Designing a minibinder for a PadR-like transcriptional regulator

The target is a transcriptional regulator of the PadR-like family from Actinomycetes, or possibly one domain of it. The site combines a helical surface, an exposed tryptophan on a strand, and a loop rich in glycine, arginine and proline.

Target sequence: MKLTNVLERVLRVFLEDPQADRYGYDLMKAAKVASGTLYPMLARLQDEGLVTSAWEQARPDAGGRPPRKYYRLTGEGVRVARLELAQASLDHSTAPGTRRTTGRPATGSAQ

The starting design, an 80-residue minibinder: MLEELKKIKREVAINHMIALTGFEMLPDLIEEELGGDPEKQAEKEKRVDPKASRAQKAFFAIENELDRLIKEEEAKEAAQ

Predicted complex (target, then binder):
């Protein structure tokens, strides 16, 4: 899974409460992502087994509004999201050090 | 053929959700415009809900037909 800035924001929203049912519109607002970006991303995550979705039950008192689709991370999705976000945090805090030498000296110094 | 049908199904599902989300956004936009007047809010939402329902029925019909075609194609490939 390739971790983009948009994907990171979406995963953080899911992880705020992994047991919560998330509607696409709510994800858009919370992660500041457009629907044309969100839904292809969710479809890919479903294909990878990281997200699942279901239609909500019909609500007679909803005034004829159609049921909405909600999303959750799967168990594997939670595990992967936590690993990817932890790696992203390590990369931020260890910035240039991750390219540190496996025997390759920087210009002007041997290490 | 099977890969093409699956690709079409994925694109239809994506556009289905984009359209449905557009209908989900309208109550919030109406509330913002109308200052939260509940009678005006309810009146506008009554006009939107039938259009959303009609769009959803159309998407489901297309998706069901694509599912049927995909299963038919899978059966043909399994018989080979």
């Amino acid at each position: 899974m390739k971790l983009t800035n948009v994907l990171e924001r979406v995963l953080r929203v899911f992880l705020e409460d992994p047991q919560a049912d998330r509607y696409g519109y709510d994800l858009m607002k919370a992660a500041k992502v457009a629907s044309g970006t969100l839904y292809p991303m969710l479809a890919r995550l479903q294909d990878e087994g990281l997200v699942t979705s279901a239609w909500e039950q019909a609500r007679p008192d909803a005034g004829g509004r159609p049921p909405r689709k909600y999303y959750r991370l799967t168990g594997e999705g939670v595990r992967v999201a936590r690993l990817e976000l932890a790696q992203a945090s390590l990369d931020h805090s260890t910035a240039p050090g991750t390219r540190r030498t496996t025997g390759r000296p920087a210009t002007g110094s041997a290490q | 053929m099977l890969e093409e049908l699956k690709k079409i199904k994925r694109e239809v599902a994506i556009n289905h959700m984009i359209a449905l989300t557009g209908f989900e956004m309208l109550p919030d936009l109406i509330e913002e415009e109308l200052g939260g007047d509940p009678e005006k809010q309810a009146e506008k939402e009554k006009r939107v809900d039938p259009k959303a329902s009609r769009a959803q029925k159309a998407f489901f019909a297309i998706e069901n037909e694509l599912d049927r075609l995909i299963k038919e194609e899978e059966a043909k490939e399994a018989a080979q």

The binder's first helix lies across target Tyr25, Tyr39, Ala43 and Trp55, while its second meets Trp55 and the target loop around Arg65 and Pro66. All structures and binding outcomes here are computed, not measured. Each design is made from and compared with the best so far, called the reference, and its changes are kept only if it does better.

What happens when binder Met17 goes to Val and Ser53 to Met? Met17 rests against target Tyr39, Trp55 and Lys69, while Ser53 grazes target Gly64 and Pro66. Predicted binding is weaker, and the model cannot place the binder reliably. Valine may lack methionine's reach, but either change could be responsible.

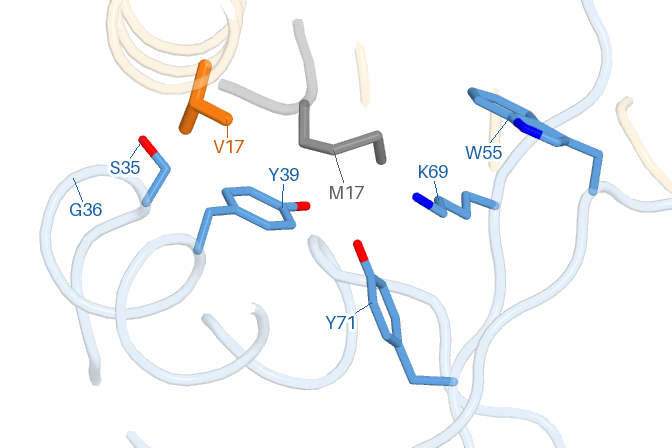
Met17 to Val, overlaid on the reference pose near target Tyr39, Trp55 and Lys69, with the old side chain gray, the new one orange and target residues blue. The close-ups each come from a single predicted structure, whose polar contacts are dashed; the text follows the consensus of the predictions, so the two can differ.

How does the binder fare with Ile18 to Gln? The isoleucine sits against target Ser35 and Gly36. The predicted effect is negative, with no dependable arrangement of the complex. Glycine leaves the target's helix backbone exposed, and a nonpolar side chain probably covers it better than a flexible amide.

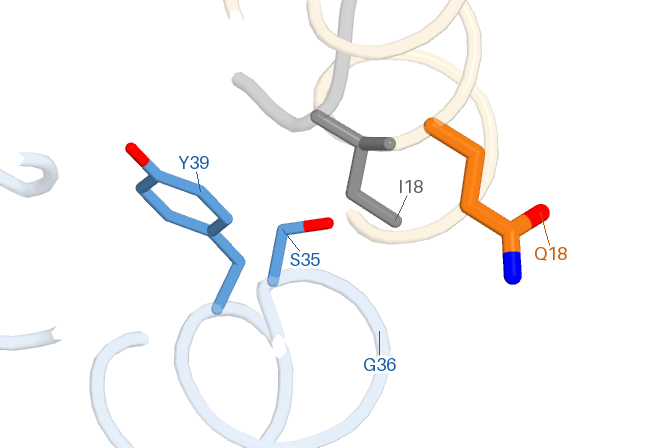
Ile18 to Gln beside target Ser35, Gly36 and Tyr39.

Does it matter if binder Leu20 goes to Ile? Leucine touches target Trp55 and Pro66. Predicted binding is about the same, so leucine stays. Isoleucine makes no consistent contact with the target, which suggests that this position contributes only modestly.

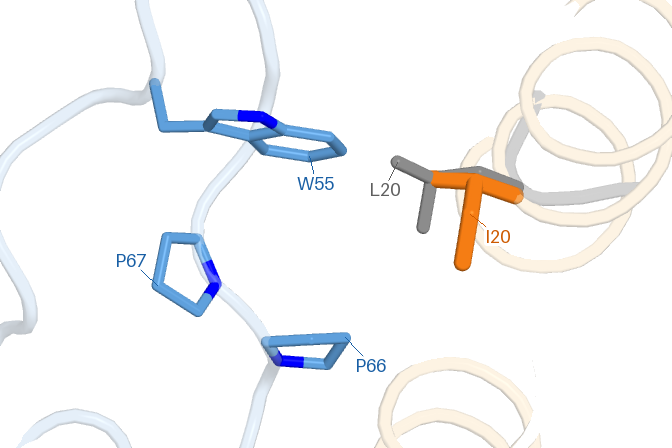
Leu20 to Ile with target Trp55, Pro66 and Pro67.

What about Phe60 to Lys, on the binder's second helix? The phenylalanine leans on target Trp55. This design is less likely to bind, by the model, and its placement is uncertain. A charged, flexible lysine is presumably a poor substitute for one aromatic ring lying against another.

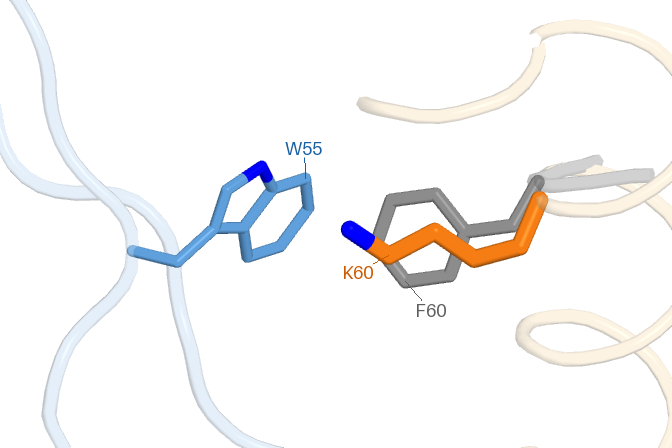
Phe60 to Lys, overlaid on the reference pose beside target Trp55.

What does Met25 to Tyr do to the binder? This methionine contacts the target's Tyr25, which happens to share its number. The change is predicted to diminish binding. No trustworthy pose emerges, though a rigid ring may fit less easily than a pliable methionine.

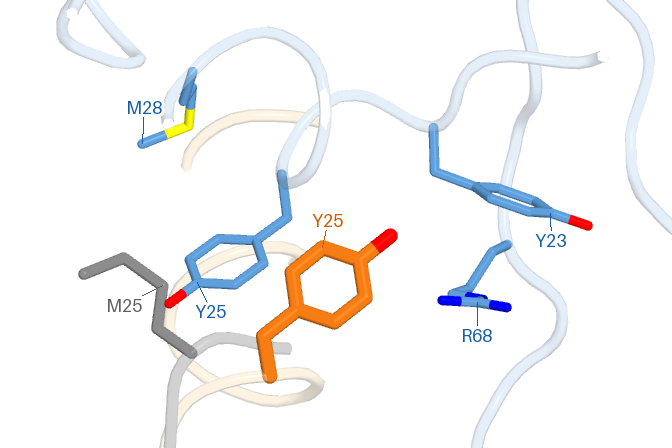
Binder Met25 to Tyr near target Tyr23, Tyr25, Met28 and Arg68.

How about Ala55 to Ile in the binder's second helix? The alanine has no regular partner on the target. Predicted binding is stronger, and this design becomes the reference. Isoleucine has no regular partner either, so the contacts do not explain the gain.

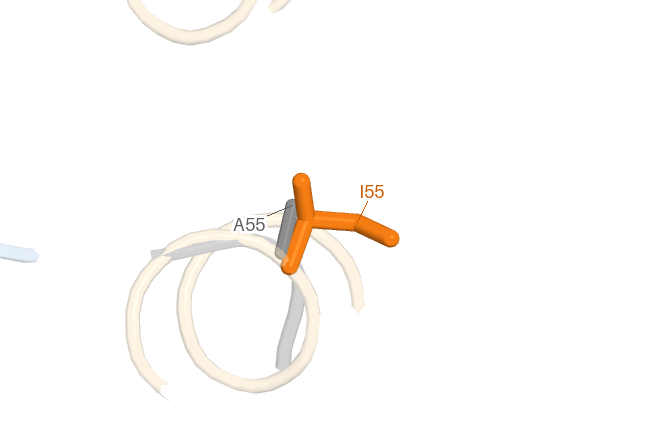
Binder Ala55 to Ile, with no target residue close enough to draw.

With binder Ile55 in place, what comes of Ile18 to Ser? In this reference, Ile18 lies against target Ser35 and Tyr39. The predicted effect is negative. Serine only brushes those two residues, and is probably too small and polar to cover the patch.

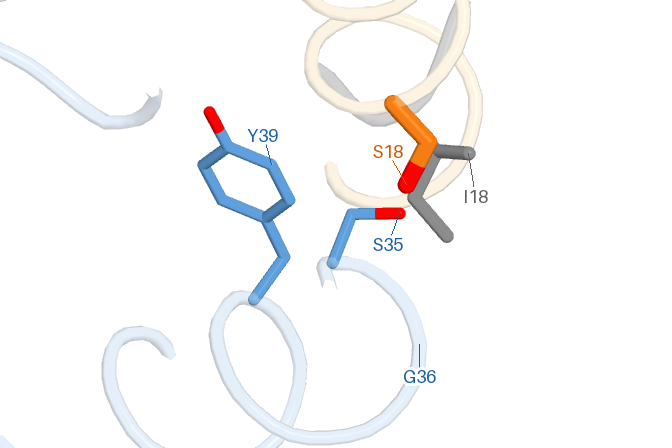
Ile18 to Ser next to target Ser35, Gly36 and Tyr39.

What if binder Met17 goes to Trp and Leu20 to Val? Met17 meets target Tyr39, Trp55 and Lys69, and Leu20 also touches that tryptophan. Predicted binding is much weaker, and the model finds no convincing pose. A bulky ring could crowd the methionine's space while valine falls short of its partner, but the two effects cannot be separated.

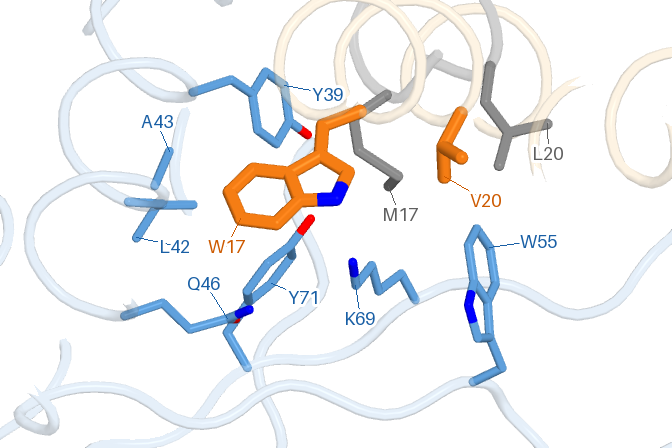
Met17 to Trp and Leu20 to Val among target residues including Tyr39, Trp55 and Lys69.

How does the binder respond to His16 to Trp? The histidine lies against target Trp55. The predicted effect is strongly negative, leaving the binder without a reliable placement. Perhaps the space beside the target's tryptophan accepts a small ring but not a fused pair.

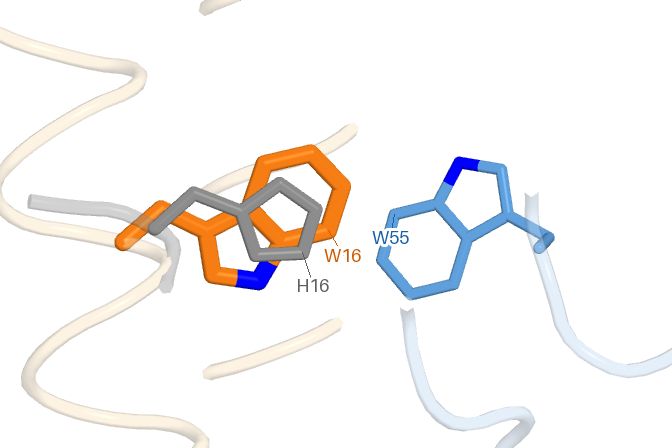
His16 to Trp alongside target Trp55.

What follows from Arg10 to His in the binder? The arginine forms a salt bridge with target Asp47. Predicted binding hardly moves, and arginine is retained. Histidine only skims target Ala43 and Asp47, so the bridge seems to add little, as is common when water competes for charged groups.

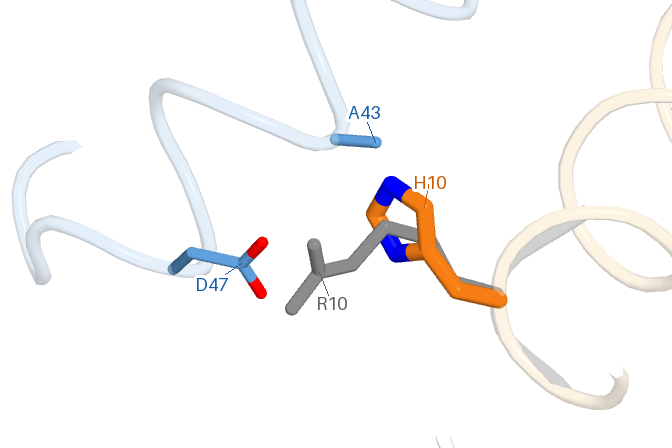
Arg10 to His near target Ala43 and Asp47.

What do Pro27 to Leu and Asp49 to Tyr do together? Binder Pro27 has no lasting target contact, while binder Asp49 rests on target Arg65. The pair is predicted to boost binding greatly, and both changes join Ile55 in the reference. Leu27 lightly touches target Arg65, and Tyr49 spreads over target Gly63, Gly64 and Arg65. Binder Thr21 also shifts its packing from target Tyr39 to Ser35. A flat ring plausibly suits the loop's exposed backbone, and removing proline may steady the first helix, but this design alone cannot divide the credit.

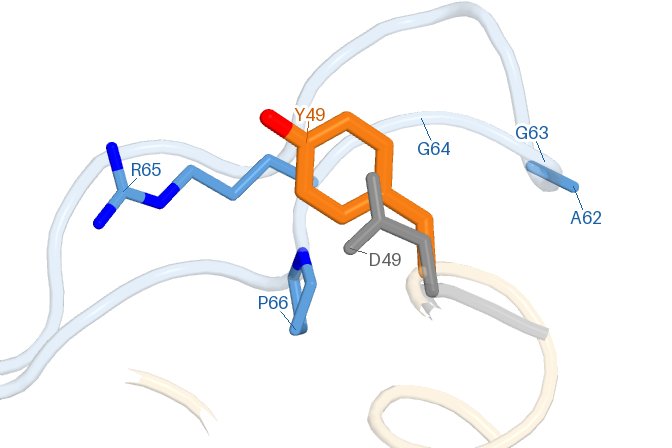
Asp49 to Tyr beside the target loop from Ala62 to Pro66.

Where do Met17 to Glu and Ala52 to Phe take the binder? Met17 still contacts target Tyr39, Trp55 and Lys69, and Ala52 sits on target Pro66. Predicted binding is weaker. Glu17 keeps target Tyr39 and Lys69 and hydrogen bonds to target Tyr71, but loses Trp55. Phe52 stays on Pro66, while binder Leu20, Phe23 and Gln56 gain packing against target Arg68, Pro66 and Pro67, respectively. Partly burying a charge may cost more than these contacts return, although the phenylalanine could also be at fault.

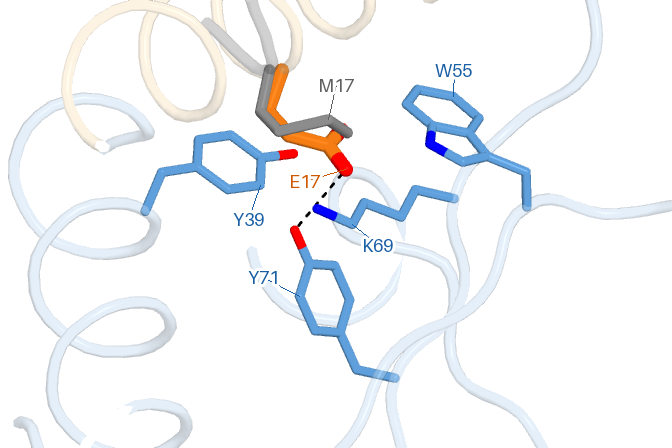
Met17 to Glu among target Tyr39, Trp55, Lys69 and Tyr71.

What is the effect of binder Arg10 to Trp? The arginine is again paired with target Asp47. The predicted effect is roughly neutral, and the reference stands. Tryptophan gives up the salt bridge and leans on target Ala43, another sign that this position is tolerant.

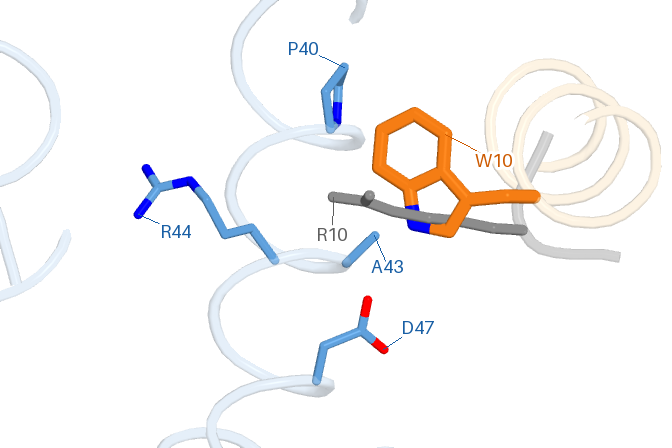
Arg10 to Trp with target Pro40, Ala43, Arg44 and Asp47.

How does binder Ile14 to Met turn out? The isoleucine nestles against target Tyr39, Pro40 and Ala43. By the model, this design is less likely to bind. Methionine touches the same residues, so the contacts offer no explanation, though a more flexible chain may cost more to hold still.

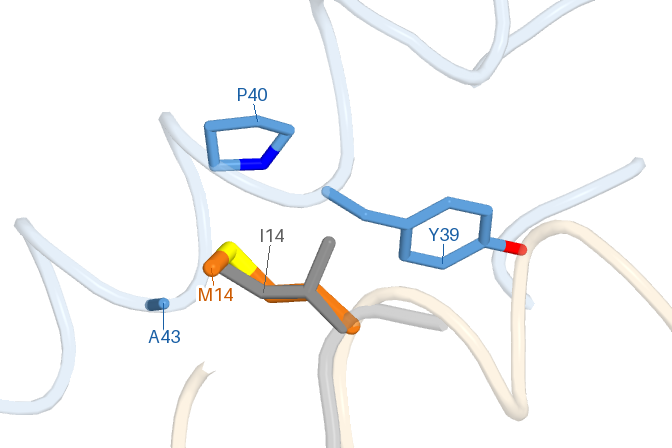
Ile14 to Met against target Tyr39, Pro40 and Ala43.

What happens with Tyr49 to Gln? The binder's tyrosine covers target Gly63, Gly64 and Arg65. Predicted binding is far weaker. The binder adopts a different pose, with Gln49 hydrogen bonding to target Arg82, outside the site. Since binder Leu27 is still present, the ring itself appears important for holding the loop.

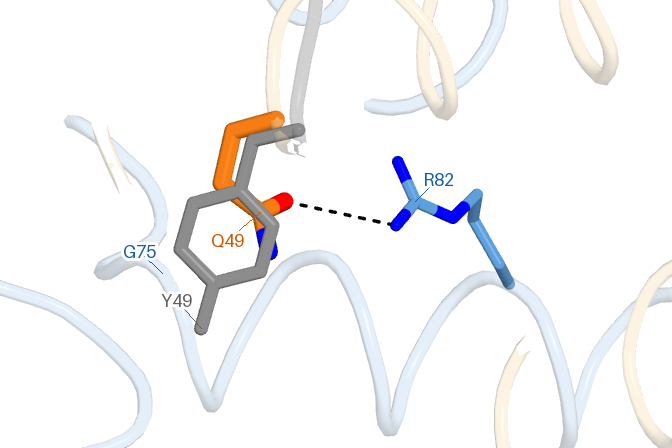
Tyr49 to Gln near target Gly75 and Arg82, with the reference binder overlaid on the variant's pose.

And binder Tyr49 to Ser, replacing the same ring on target Gly63, Gly64 and Arg65? The predicted effect is negative. Serine makes only glancing contact with those residues, probably because it offers so little surface. Elsewhere, binder Gln56 gains contact with target Pro66, and binder Ile18 loses target Tyr39.

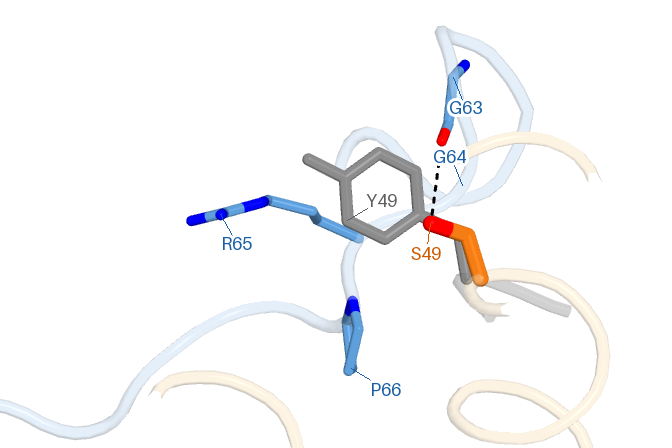
Tyr49 to Ser beside target Gly63, Gly64, Arg65 and Pro66.

What about Tyr49 to Asp together with Gln56 to Asp? Binder Tyr49 lies along the target loop, and binder Gln56 hydrogen bonds to the backbone of target Pro67. The pair is predicted to diminish binding sharply. In an altered pose, Asp49 meets target Gly36, while Asp56 touches target Met28 and hydrogen bonds to target Ser35. Both holds on the loop are gone, which may explain the drop, but their separate shares are unknown.

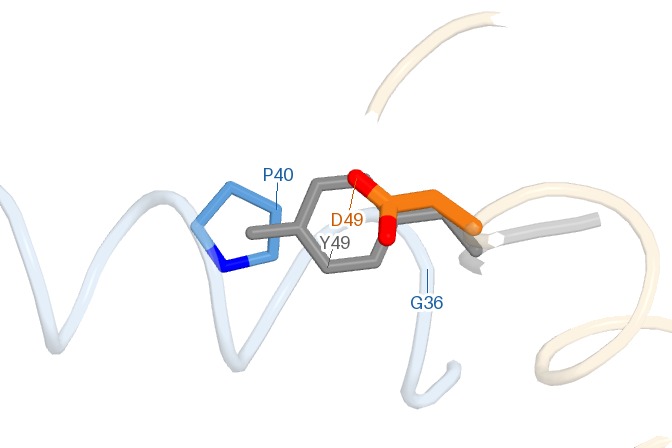
Tyr49 to Asp near target Gly36 and Pro40, with the reference binder overlaid on the variant's pose.

How does Ile18 to Ala affect the binder? Here the isoleucine spans target Ser35, Gly36 and Tyr39. The model finds this design much less likely to bind. Alanine scarcely reaches Ser35 and Tyr39, and binder Thr21 loses its contact with target Ser35. Taken with glutamine and serine, this suggests that the position needs both bulk and nonpolar character.

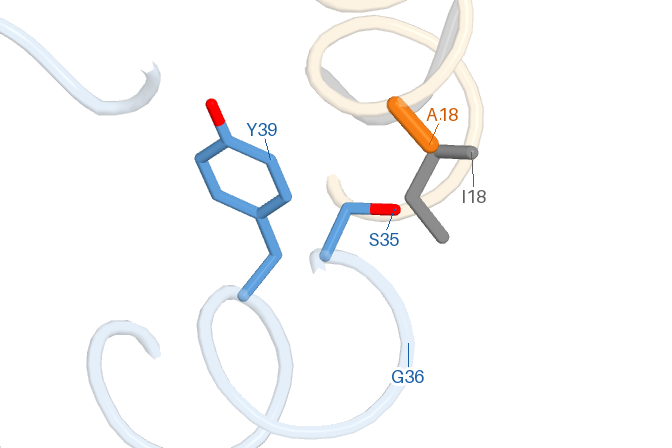
Ile18 to Ala facing target Ser35, Gly36 and Tyr39.

What does binder Tyr49 to Trp do? The tyrosine rests on target Gly63, Gly64 and Arg65. The predicted effect is positive, and this design becomes the reference. Tryptophan covers target Gly64, Arg65 and Pro66, while binder Thr21 loses its packing against target Ser35. The broader ring probably helps by reaching the proline, a common partner for aromatic side chains.

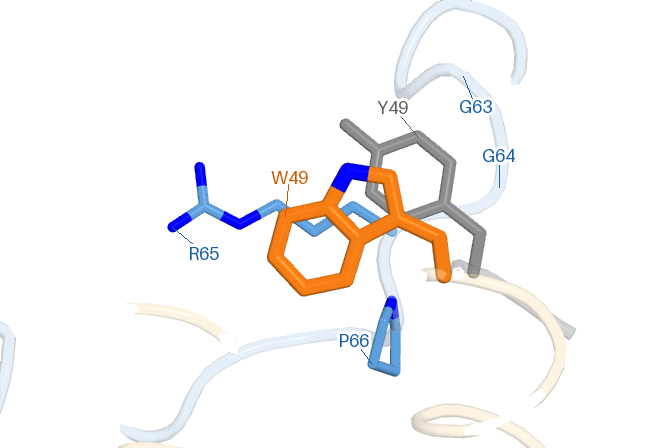
Tyr49 to Trp beside target Gly63, Gly64, Arg65 and Pro66.

This last design is the best overall, carrying Pro27 to Leu, Asp49 to Trp and Ala55 to Ile. Its predicted binding is far stronger than the starting design's, and its interface is modelled with confidence.

Final sequence: MLEELKKIKREVAINHMIALTGFEMLLDLIEEELGGDPEKQAEKEKRVWPKASRIQKAFFAIENELDRLIKEEEAKEAAQ

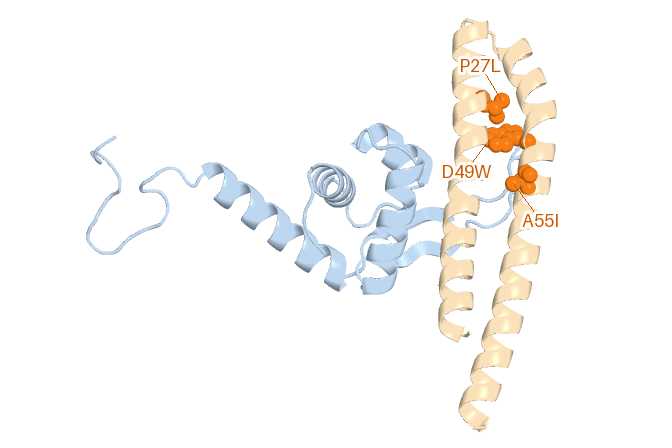
The final complex, with the target pale blue, the binder pale orange and side chains that differ from the start as orange spheres.

For this target, the predictions favor a large aromatic residue at binder position 49, laid against the target loop from Gly64 to Pro66. Tryptophan does best and tyrosine next, while smaller polar residues do worse. They also favor keeping binder Ile14 and Ile18 on the helical patch around target Tyr39, and Met25 against target Tyr25. Around target Trp55, they favor binder His16, Phe60 and probably Met17, although that methionine is only ever changed alongside another residue.

The final model also retains hydrogen bonds from binder Thr21, Asp28 and Gln56 to target Tyr39, Tyr25 and the Pro67 backbone, respectively, none of them tested alone. Binder Ile55 helps without steady target contact, Leu27's own contribution is unknown, and positions 10 and 20 allow some latitude. The predictions argue against shrinking binder Ile18, putting polar or charged groups in place of the main nonpolar contacts, and placing bulkier rings at binder positions 16 and 25.